# Recognition of an AraC/XylS-type domain by a nanobody

The target, an HTH araC/xylS-type domain-containing protein from Paraglaciecola: MAKPKRFTAKQFTQQLDQVIDSLIEGKHVRPALIQTDVQIRDIAQAFAVNSATLRRWCQEHTALSPRQYLAIYRMGQAKYLLRMGLKPSKVSQRLAFTEHKNFSSVFKRTTNNTPSQFIQNHNNQ

The starting nanobody: QVQLQESGGGLVQAGGSLRLSCAASGSSVSDYTVTWYRQAPGKQREWVATMLFNGFTGYASSVEGRFTLSRDNAKNTVYLQMNSLKPEDTAVYYCNLLDGGRDYWGQGTQVTVSS

In silico complex, binder last:
Amino acid sequence: MAKPKRFTAKQFTQQLDQVIDSLIEGKHVRPALIQTDVQIRDIAQAFAVNSATLRRWCQEHTALSPRQYLAIYRMGQAKYLLRMGLKPSKVSQRLAFTEHKNFSSVFKRTTNNTPSQFIQNHNNQ
Amino acid sequence: QVQLQESGGGLVQAGGSLRLSCAASGSSVSDYTVTWYRQAPGKQREWVATMLFNGFTGYASSVEGRFTLSRDNAKNTVYLQMNSLKPEDTAVYYCNLLDGGRDYWGQGTQVTVSS
Repeated sequence: MAKPKRFTAKQFTQQLDQVIDSLIEGKHVRPALIQTDVQIRDIAQAFAVNSATLRRWCQEHTALSPRQYLAIYRMGQAKYLLRMGLKPSKVSQRLAFTEHKNFSSVFKRTTNNTPSQFIQNHNNQ
Repeated sequence: QVQLQESGGGLVQAGGSLRLSCAASGSSVSDYTVTWYRQAPGKQREWVATMLFNGFTGYASSVEGRFTLSRDNAKNTVYLQMNSLKPEDTAVYYCNLLDGGRDYWGQGTQVTVSS
């Protein structure tokens, strides 16, 4: 069995997070790659498996599809960066949102708050 | 051996709130992916919300903005805060801890939302 160290949900998600971070970072280093969002096939390639295997591993360790996981992870990073004081435009850039994938719209659809509303509500927690 | 105890369910009027608890023993909740599911009579069990190891949370579209997951590691407990409850939220709610394809379930707690 390839890479038996990834049997726990913690081990798998730590590596999955690192892969997602590396793919986002790669878009900053190579501007020609910014044209598209992070793709599930790119994540699977980083694990040296096909997409079906990645889906099975995600289901087994997290009960989520890779797409659900990526959405949760990326929005969690966005919330963290907003709480740290980054402006919404900088968060969008840092997380490699393209112009045709409006960060504010995606954030509001996912969290029920605009990025500005989220910042205001942070101190009421 | 991990054991889970759900609590906090009950009868509430529409628009009301409930907080469900999932208390674990035998292992730390922080070692698992934590998921809430619910099952209404005659329906398939449906995903409600998941908390990842790093504390990031995700929700089904039917509950997003109304339900909030949180974790208290000192009490080894995960909470599901349910606000603005609707009759369609009526179901048995189940807590699930998942690690490497091995999962643990609580007995479920009934939530009934009257109109």

The site was largely helical. The binder's CDR2 laid Leu52 against target Tyr69 and Ile72, Phe53 against target Ala9, Lys10 and Thr13, and Phe56 against target Tyr73, Gly76 and Gln77. CDR3 met the target around Ala9 and from Glu60 to Ala63, while framework residues Trp47 and Thr50 covered target Leu64.

All structures and binding outcomes here were computed, and none was measured experimentally. Substitutions were always in the binder, and numbering runs sequentially along each chain.

## 1. Positions 56 and 98

Threonine in place of Phe56, with serine in place of Leu98, was predicted to weaken binding greatly. No reliable complex emerged. Leu98 had rested along target Glu60 to Ala63, so shrinking both residues probably stripped packing from two loops.

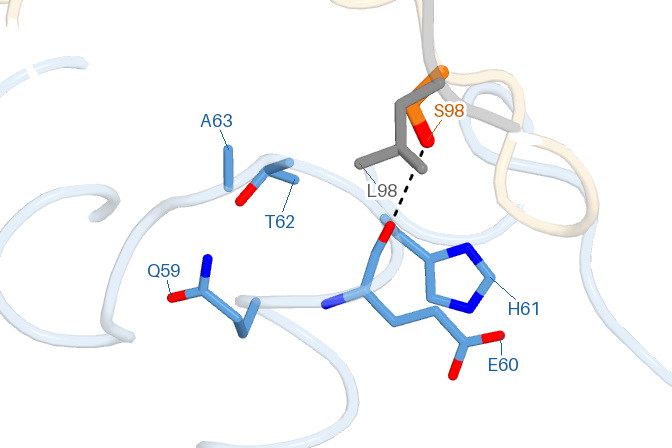
Serine (orange) in place of Leu98 (gray), with target Gln59 to Ala63 (blue). Only one of the repeated predictions is pictured each time, with dashes for its possible hydrogen bonds; the text follows the consensus of the predictions, so the two can differ.

## 2. Positions 52 and 53

With threonine in place of Leu52 and lysine in place of Phe53, the nanobody was predicted to bind far worse. Its placement was uncertain, but threonine offered less nonpolar surface to target Tyr69 and Ile72, and lysine may have repelled target Lys10.

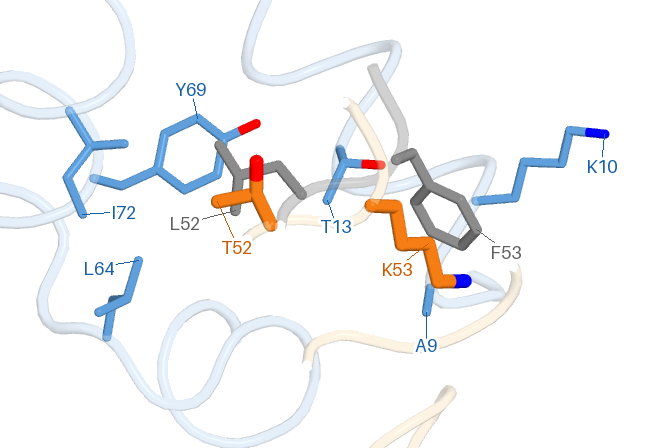
Binder Thr52 and Lys53, with target Lys10, Tyr69 and Ile72.

## 3. Positions 56, 99 and 100

Serine in place of Phe56, glutamate in place of Asp99 and alanine in place of Gly100 were predicted to weaken binding. Serine only grazed the helix that the ring had covered. CDR3 lost its hydrogen bonds to target Ala9, Glu60 and His61, which alanine's new contact with target Thr8 apparently could not offset.

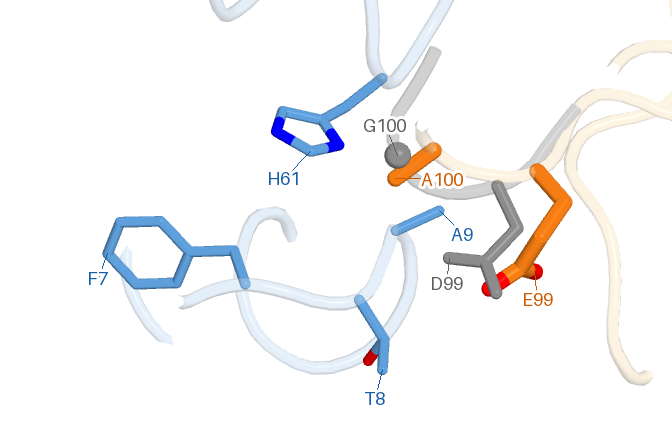
Binder Glu99 and Ala100, with target Thr8, Ala9 and His61.

## 4. Positions 52, 53 and 100

Much weaker binding was predicted for tyrosine in place of Leu52 and arginine in place of both Phe53 and Gly100. Without a dependable structure, crowding at target Tyr69 and repulsion from target Lys10 remained conjectures.

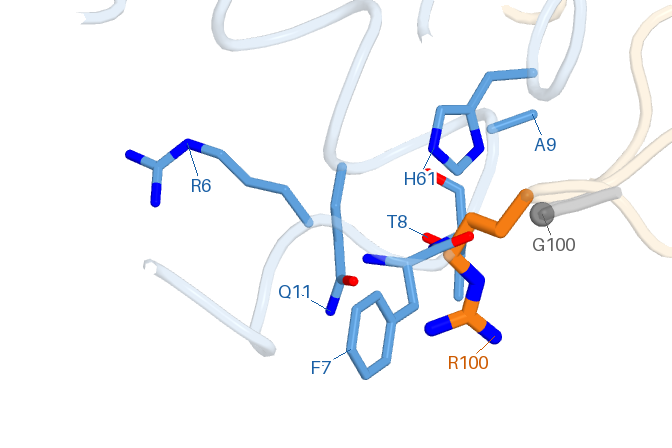
Binder Arg100, overlaid on the earlier pose, with target Arg6, Thr8 and His61.

## 5. Positions 52 and 58

Glutamine in place of Leu52 and leucine in place of Gly58 were predicted to weaken binding sharply. The binder found no clear orientation. Both CDR2 positions had bordered target Ile72, where a polar amide or added bulk may have fitted poorly.

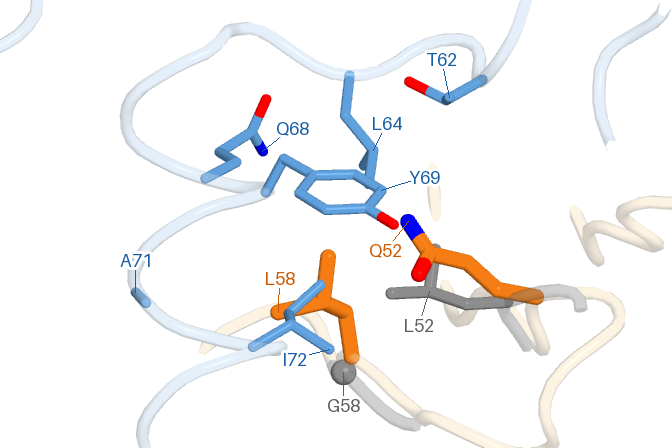
Binder Gln52 and Leu58, overlaid on the earlier pose, with target Leu64, Tyr69 and Ile72.

## 6. Positions 52, 100 and 101

A variant with valine in place of Leu52, lysine in place of Gly100 and arginine in place of Gly101 was predicted to bind far worse. Its geometry was unresolved. The glycine backbones had bonded to target His61 and Glu60, possibly through a turn that this pair disturbed.

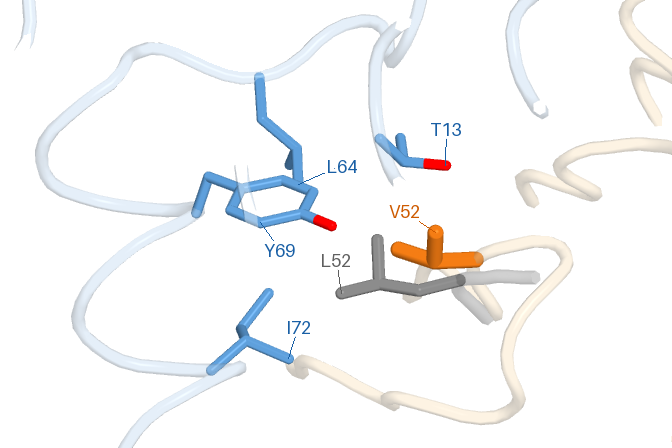
Binder Val52, overlaid on the earlier pose, with target Tyr69 and Ile72.

## 7. Positions 56, 98 and 101

Glutamine in place of Phe56, methionine in place of Leu98 and serine in place of Gly101 were predicted to weaken binding greatly. Glutamine kept only target Gly76, methionine kept only target Glu60 and Ala63, and serine made no lasting contact. Binder Leu52, Phe53 and Asp99 also lost contacts, suggesting a general loosening.

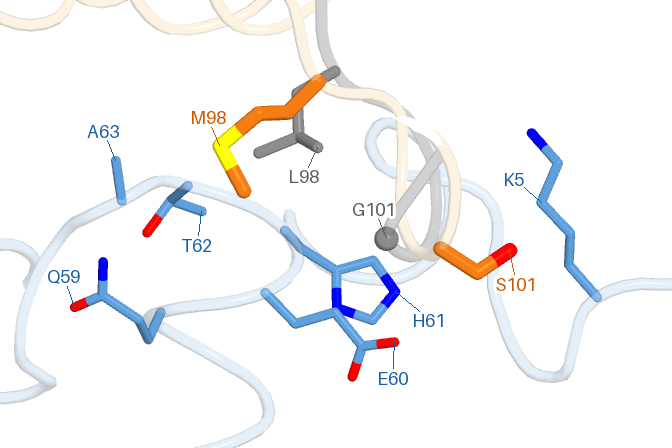
Binder Met98 and Ser101, with target Gln59 to Ala63.

## 8. Positions 53, 100 and 101

With tryptophan in place of Phe53 and proline in place of both Gly100 and Gly101, predicted binding was far weaker. No trustworthy arrangement resulted. Proline restricts the backbone and lacks an amide hydrogen, which could have disrupted bonding to target Glu60 and His61.

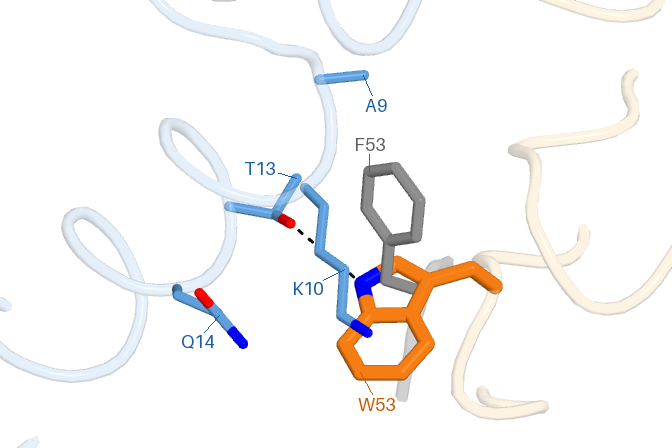
Binder Trp53, with target Ala9, Lys10 and Thr13.

## 9. Positions 52, 54 and 58

Phenylalanine in place of Leu52, glutamine in place of Asn54 and valine in place of Gly58 were predicted to weaken binding severely. The new contacts were uncertain. Asn54 had only brushed target Asp17 and Tyr73, but every substitution enlarged CDR2, perhaps crowding it.

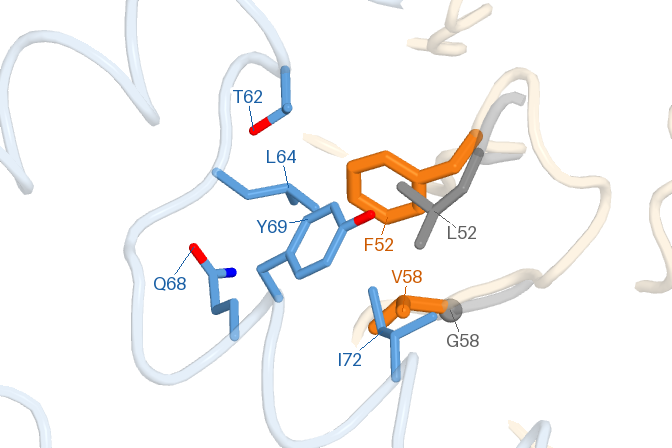
Binder Phe52 and Val58, overlaid on the earlier pose, with target Leu64, Tyr69 and Ile72.

## 10. Positions 56 and 100

Given aspartate in place of Phe56 and alanine in place of Gly100, the nanobody was predicted to bind much worse. It could not be placed reliably. A short carboxylate, costly to bury, was probably a poor replacement for the ring over target Gly76.

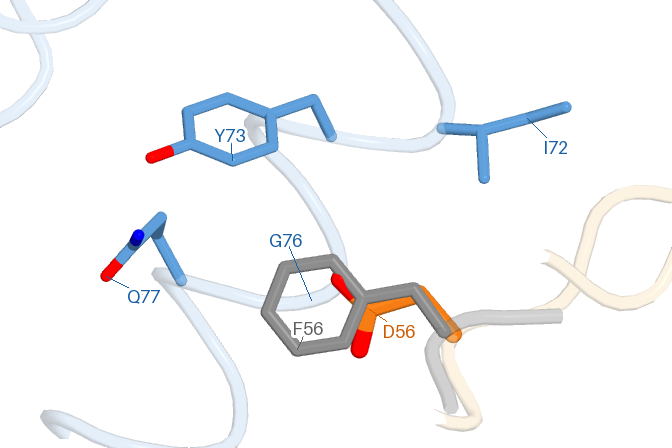
Binder Asp56, with target Tyr73, Gly76 and Gln77.

## 11. Positions 33, 52 and 56

Phenylalanine in place of Thr33, with asparagine in place of both Leu52 and Phe56, was predicted to weaken binding greatly. No convincing complex formed. The substitutions removed CDR2's nonpolar side chains at the helix around target Ile72, along with the CDR1 hydroxyl that had bonded to the backbone of target His61.

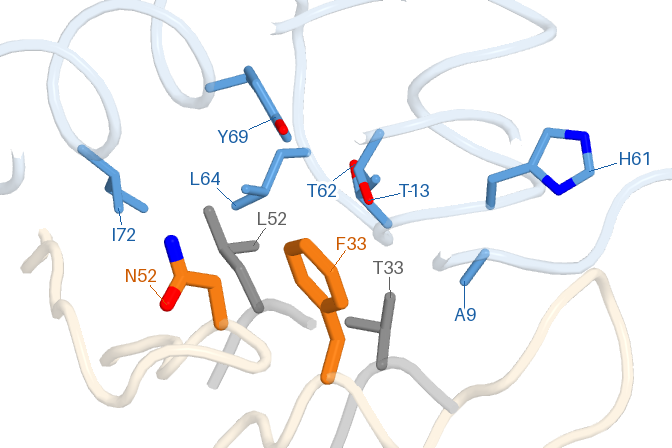
Binder Phe33 and Asn52, with target His61, Thr62 and Tyr69.

## 12. Positions 50, 98 and 101

Serine in place of Thr50, lysine in place of Leu98 and arginine in place of Gly101 were predicted to strengthen binding, and all three entered the running best.

Serine still met target Leu64. Lysine lay along target Glu60, His61 and Ala63, where its charge may have suited the glutamate, although no salt bridge appeared. Arginine had no stable partner, and the backbone bond to target Glu60 passed to binder Gly100. Binder Trp47 and Leu52 gained packing on target Ile72 and Tyr73 respectively, while binder Thr33 lost its hydrogen bond. No single substitution could be credited.

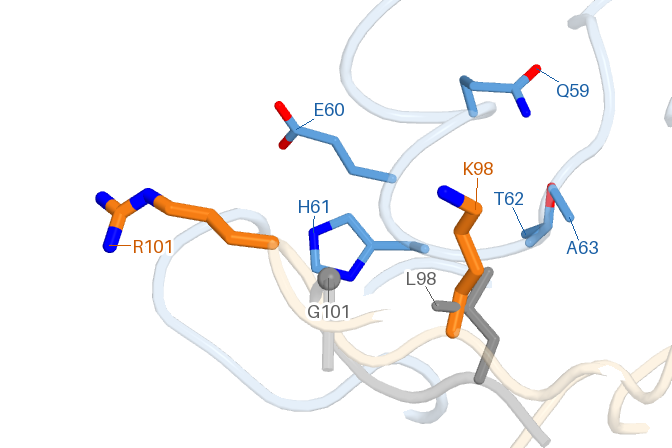
Binder Lys98 and Arg101, with target Gln59 to Ala63.

## 13. Positions 56 and 98

Arginine in place of Phe56 and isoleucine in place of Lys98 gave far weaker predicted binding than the new running best. The pose was doubtful. Plausible costs were losing the ring beside target Tyr73 and the flexible, positive chain beside target Glu60.

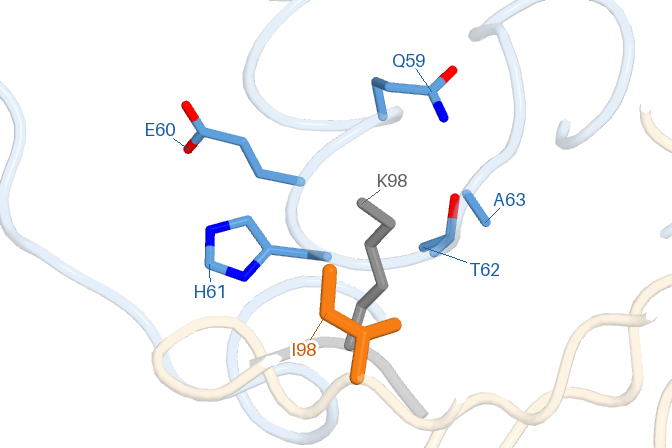
Binder Ile98, with target Gln59 to Ala63.

## 14. Positions 53, 58 and 99

Leucine in place of Phe53, tyrosine in place of Gly58 and asparagine in place of Asp99 were predicted to weaken binding sharply. The binder shifted. Leucine met target Ala9 instead of Lys10, Thr13 and Gln14, and asparagine, like the aspartate, made only faint contact. Tyrosine settled on target Leu64 and Ile72 as binder Trp47 lost both, suggesting that it displaced the framework.

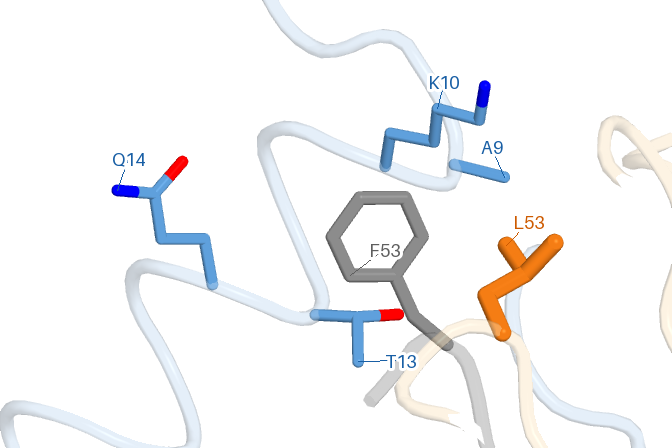
Binder Leu53, with target Ala9, Lys10, Thr13 and Gln14.

## 15. Positions 54, 58 and 98

With valine in place of Asn54, methionine in place of Gly58 and glutamine in place of Lys98, the design was predicted to bind far worse. Its contacts were undetermined, though bulk near target Ile72 or lost charge near target Glu60 may have contributed.

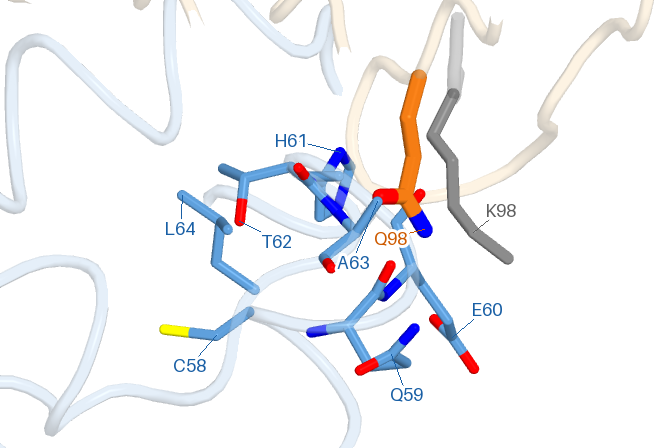
Binder Gln98, overlaid on the earlier pose, with target Glu60, His61 and Ala63.

## 16. Positions 31, 58 and 100

Much weaker binding was predicted for tyrosine in place of both Asp31 and Gly58, with leucine in place of Gly100. No credible structure explained it. Asp31 had merely skimmed target Ala9 and Lys10, so suspicion fell more on losing the glycines beside target Ile72 and Glu60.

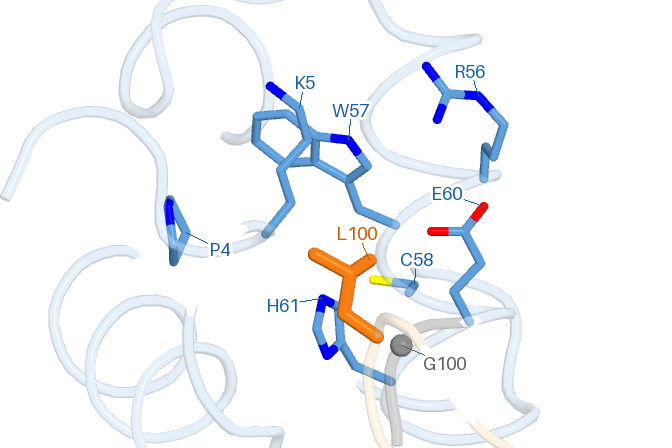
Binder Leu100, overlaid on the earlier pose, with target Trp57, Glu60 and His61.

## 17. Positions 52 and 53

With isoleucine in place of Leu52 and serine in place of Phe53, the nanobody was predicted to bind better, and both joined the running best.

Isoleucine, as large and nonpolar as leucine, held target Tyr69 and Ile72 but released Tyr73. Serine exchanged the ring's packing for a hydrogen bond to target Thr13, and binder Trp47 lost target Ile72. A small hydroxyl may have suited the polar surface around that threonine, but neither substitution was tested alone.

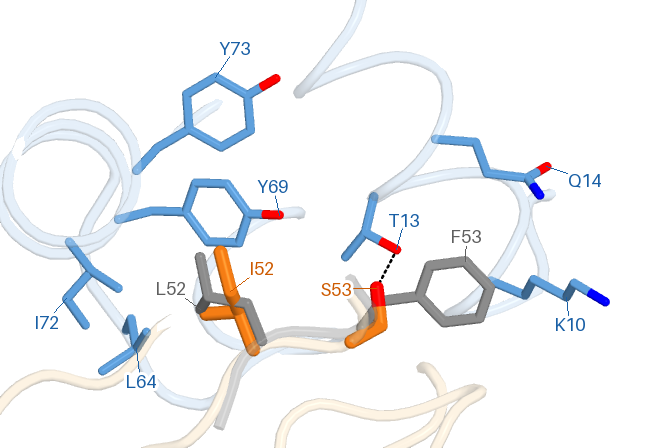
Binder Ile52 and Ser53, with target Thr13, Tyr69 and Ile72.

## 18. Positions 53, 54 and 99

Arginine in place of both Ser53 and Asn54, with asparagine in place of Asp99, was predicted to weaken binding. Arg53 kept the bond to target Thr13, and Arg54 gained one to target Tyr73. However, Arg53 brought positive charge close to target Lys10, which lost its salt bridge with binder Asp31, and asparagine dropped the hydrogen bond to target Ala9. These costs apparently outweighed the gains.

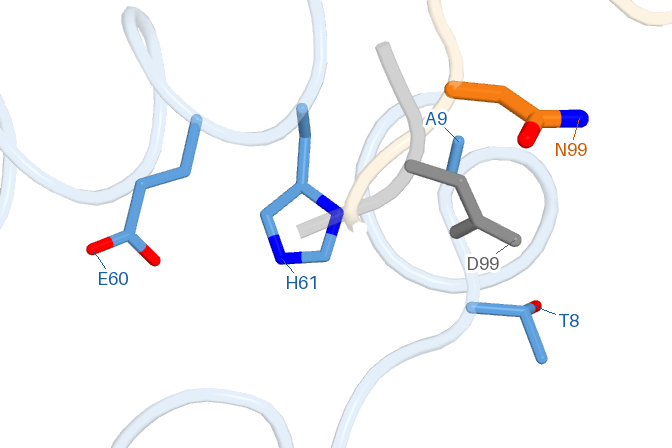
Binder Asn99, with target Thr8, Ala9, Glu60 and His61.

## The resulting design and the target's preferences

The best design came from step 17 and carried Ser50, Ile52, Ser53, Lys98 and Arg101. It was predicted to bind better than the starting nanobody, through a confidently modelled interface.

Its sequence: QVQLQESGGGLVQAGGSLRLSCAASGSSVSDYTVTWYRQAPGKQREWVASMISNGFTGYASSVEGRFTLSRDNAKNTVYLQMNSLKPEDTAVYYCNLKDGRRDYWGQGTQVTVSS

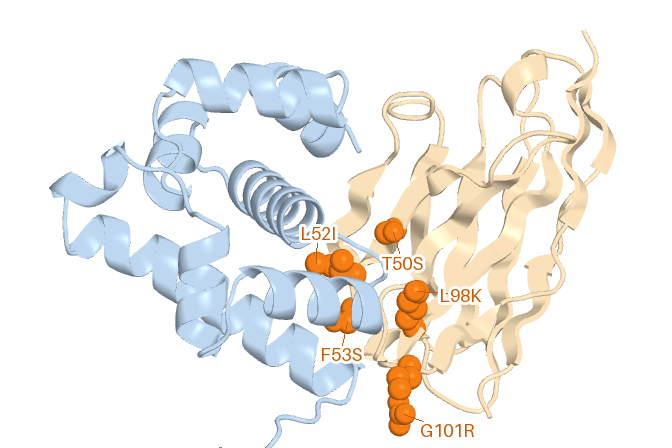
The final complex, with the target pale blue, the binder pale orange and the substituted side chains as orange spheres.

The predictions favored nonpolar CDR2 side chains against the target helix from Tyr69 to Gln77: isoleucine or leucine at binder position 52, and phenylalanine at 56. At the neighboring target helix they favored short polar residues, with binder Asp31 paired to target Lys10, binder Ser53 bonded to target Thr13, and binder Asp99 bonded to the backbone of target Ala9.

Around target Glu60 and His61, the preferred combination was a long lysine at binder position 98 and glycine at 100, whose backbone supplied hydrogen bonds. Binder Arg101 was accommodated despite lying near target Arg6. In the binder's framework, Ser50 met target Leu64, while Glu64 reached target Thr110 to Asn112.

The predictions disfavored variants with polar or charged residues at binder position 56, positive charge at 53, or any tested replacement of Gly58 or Gly100. Because substitutions always came in groups, each of these preferences remained an inference.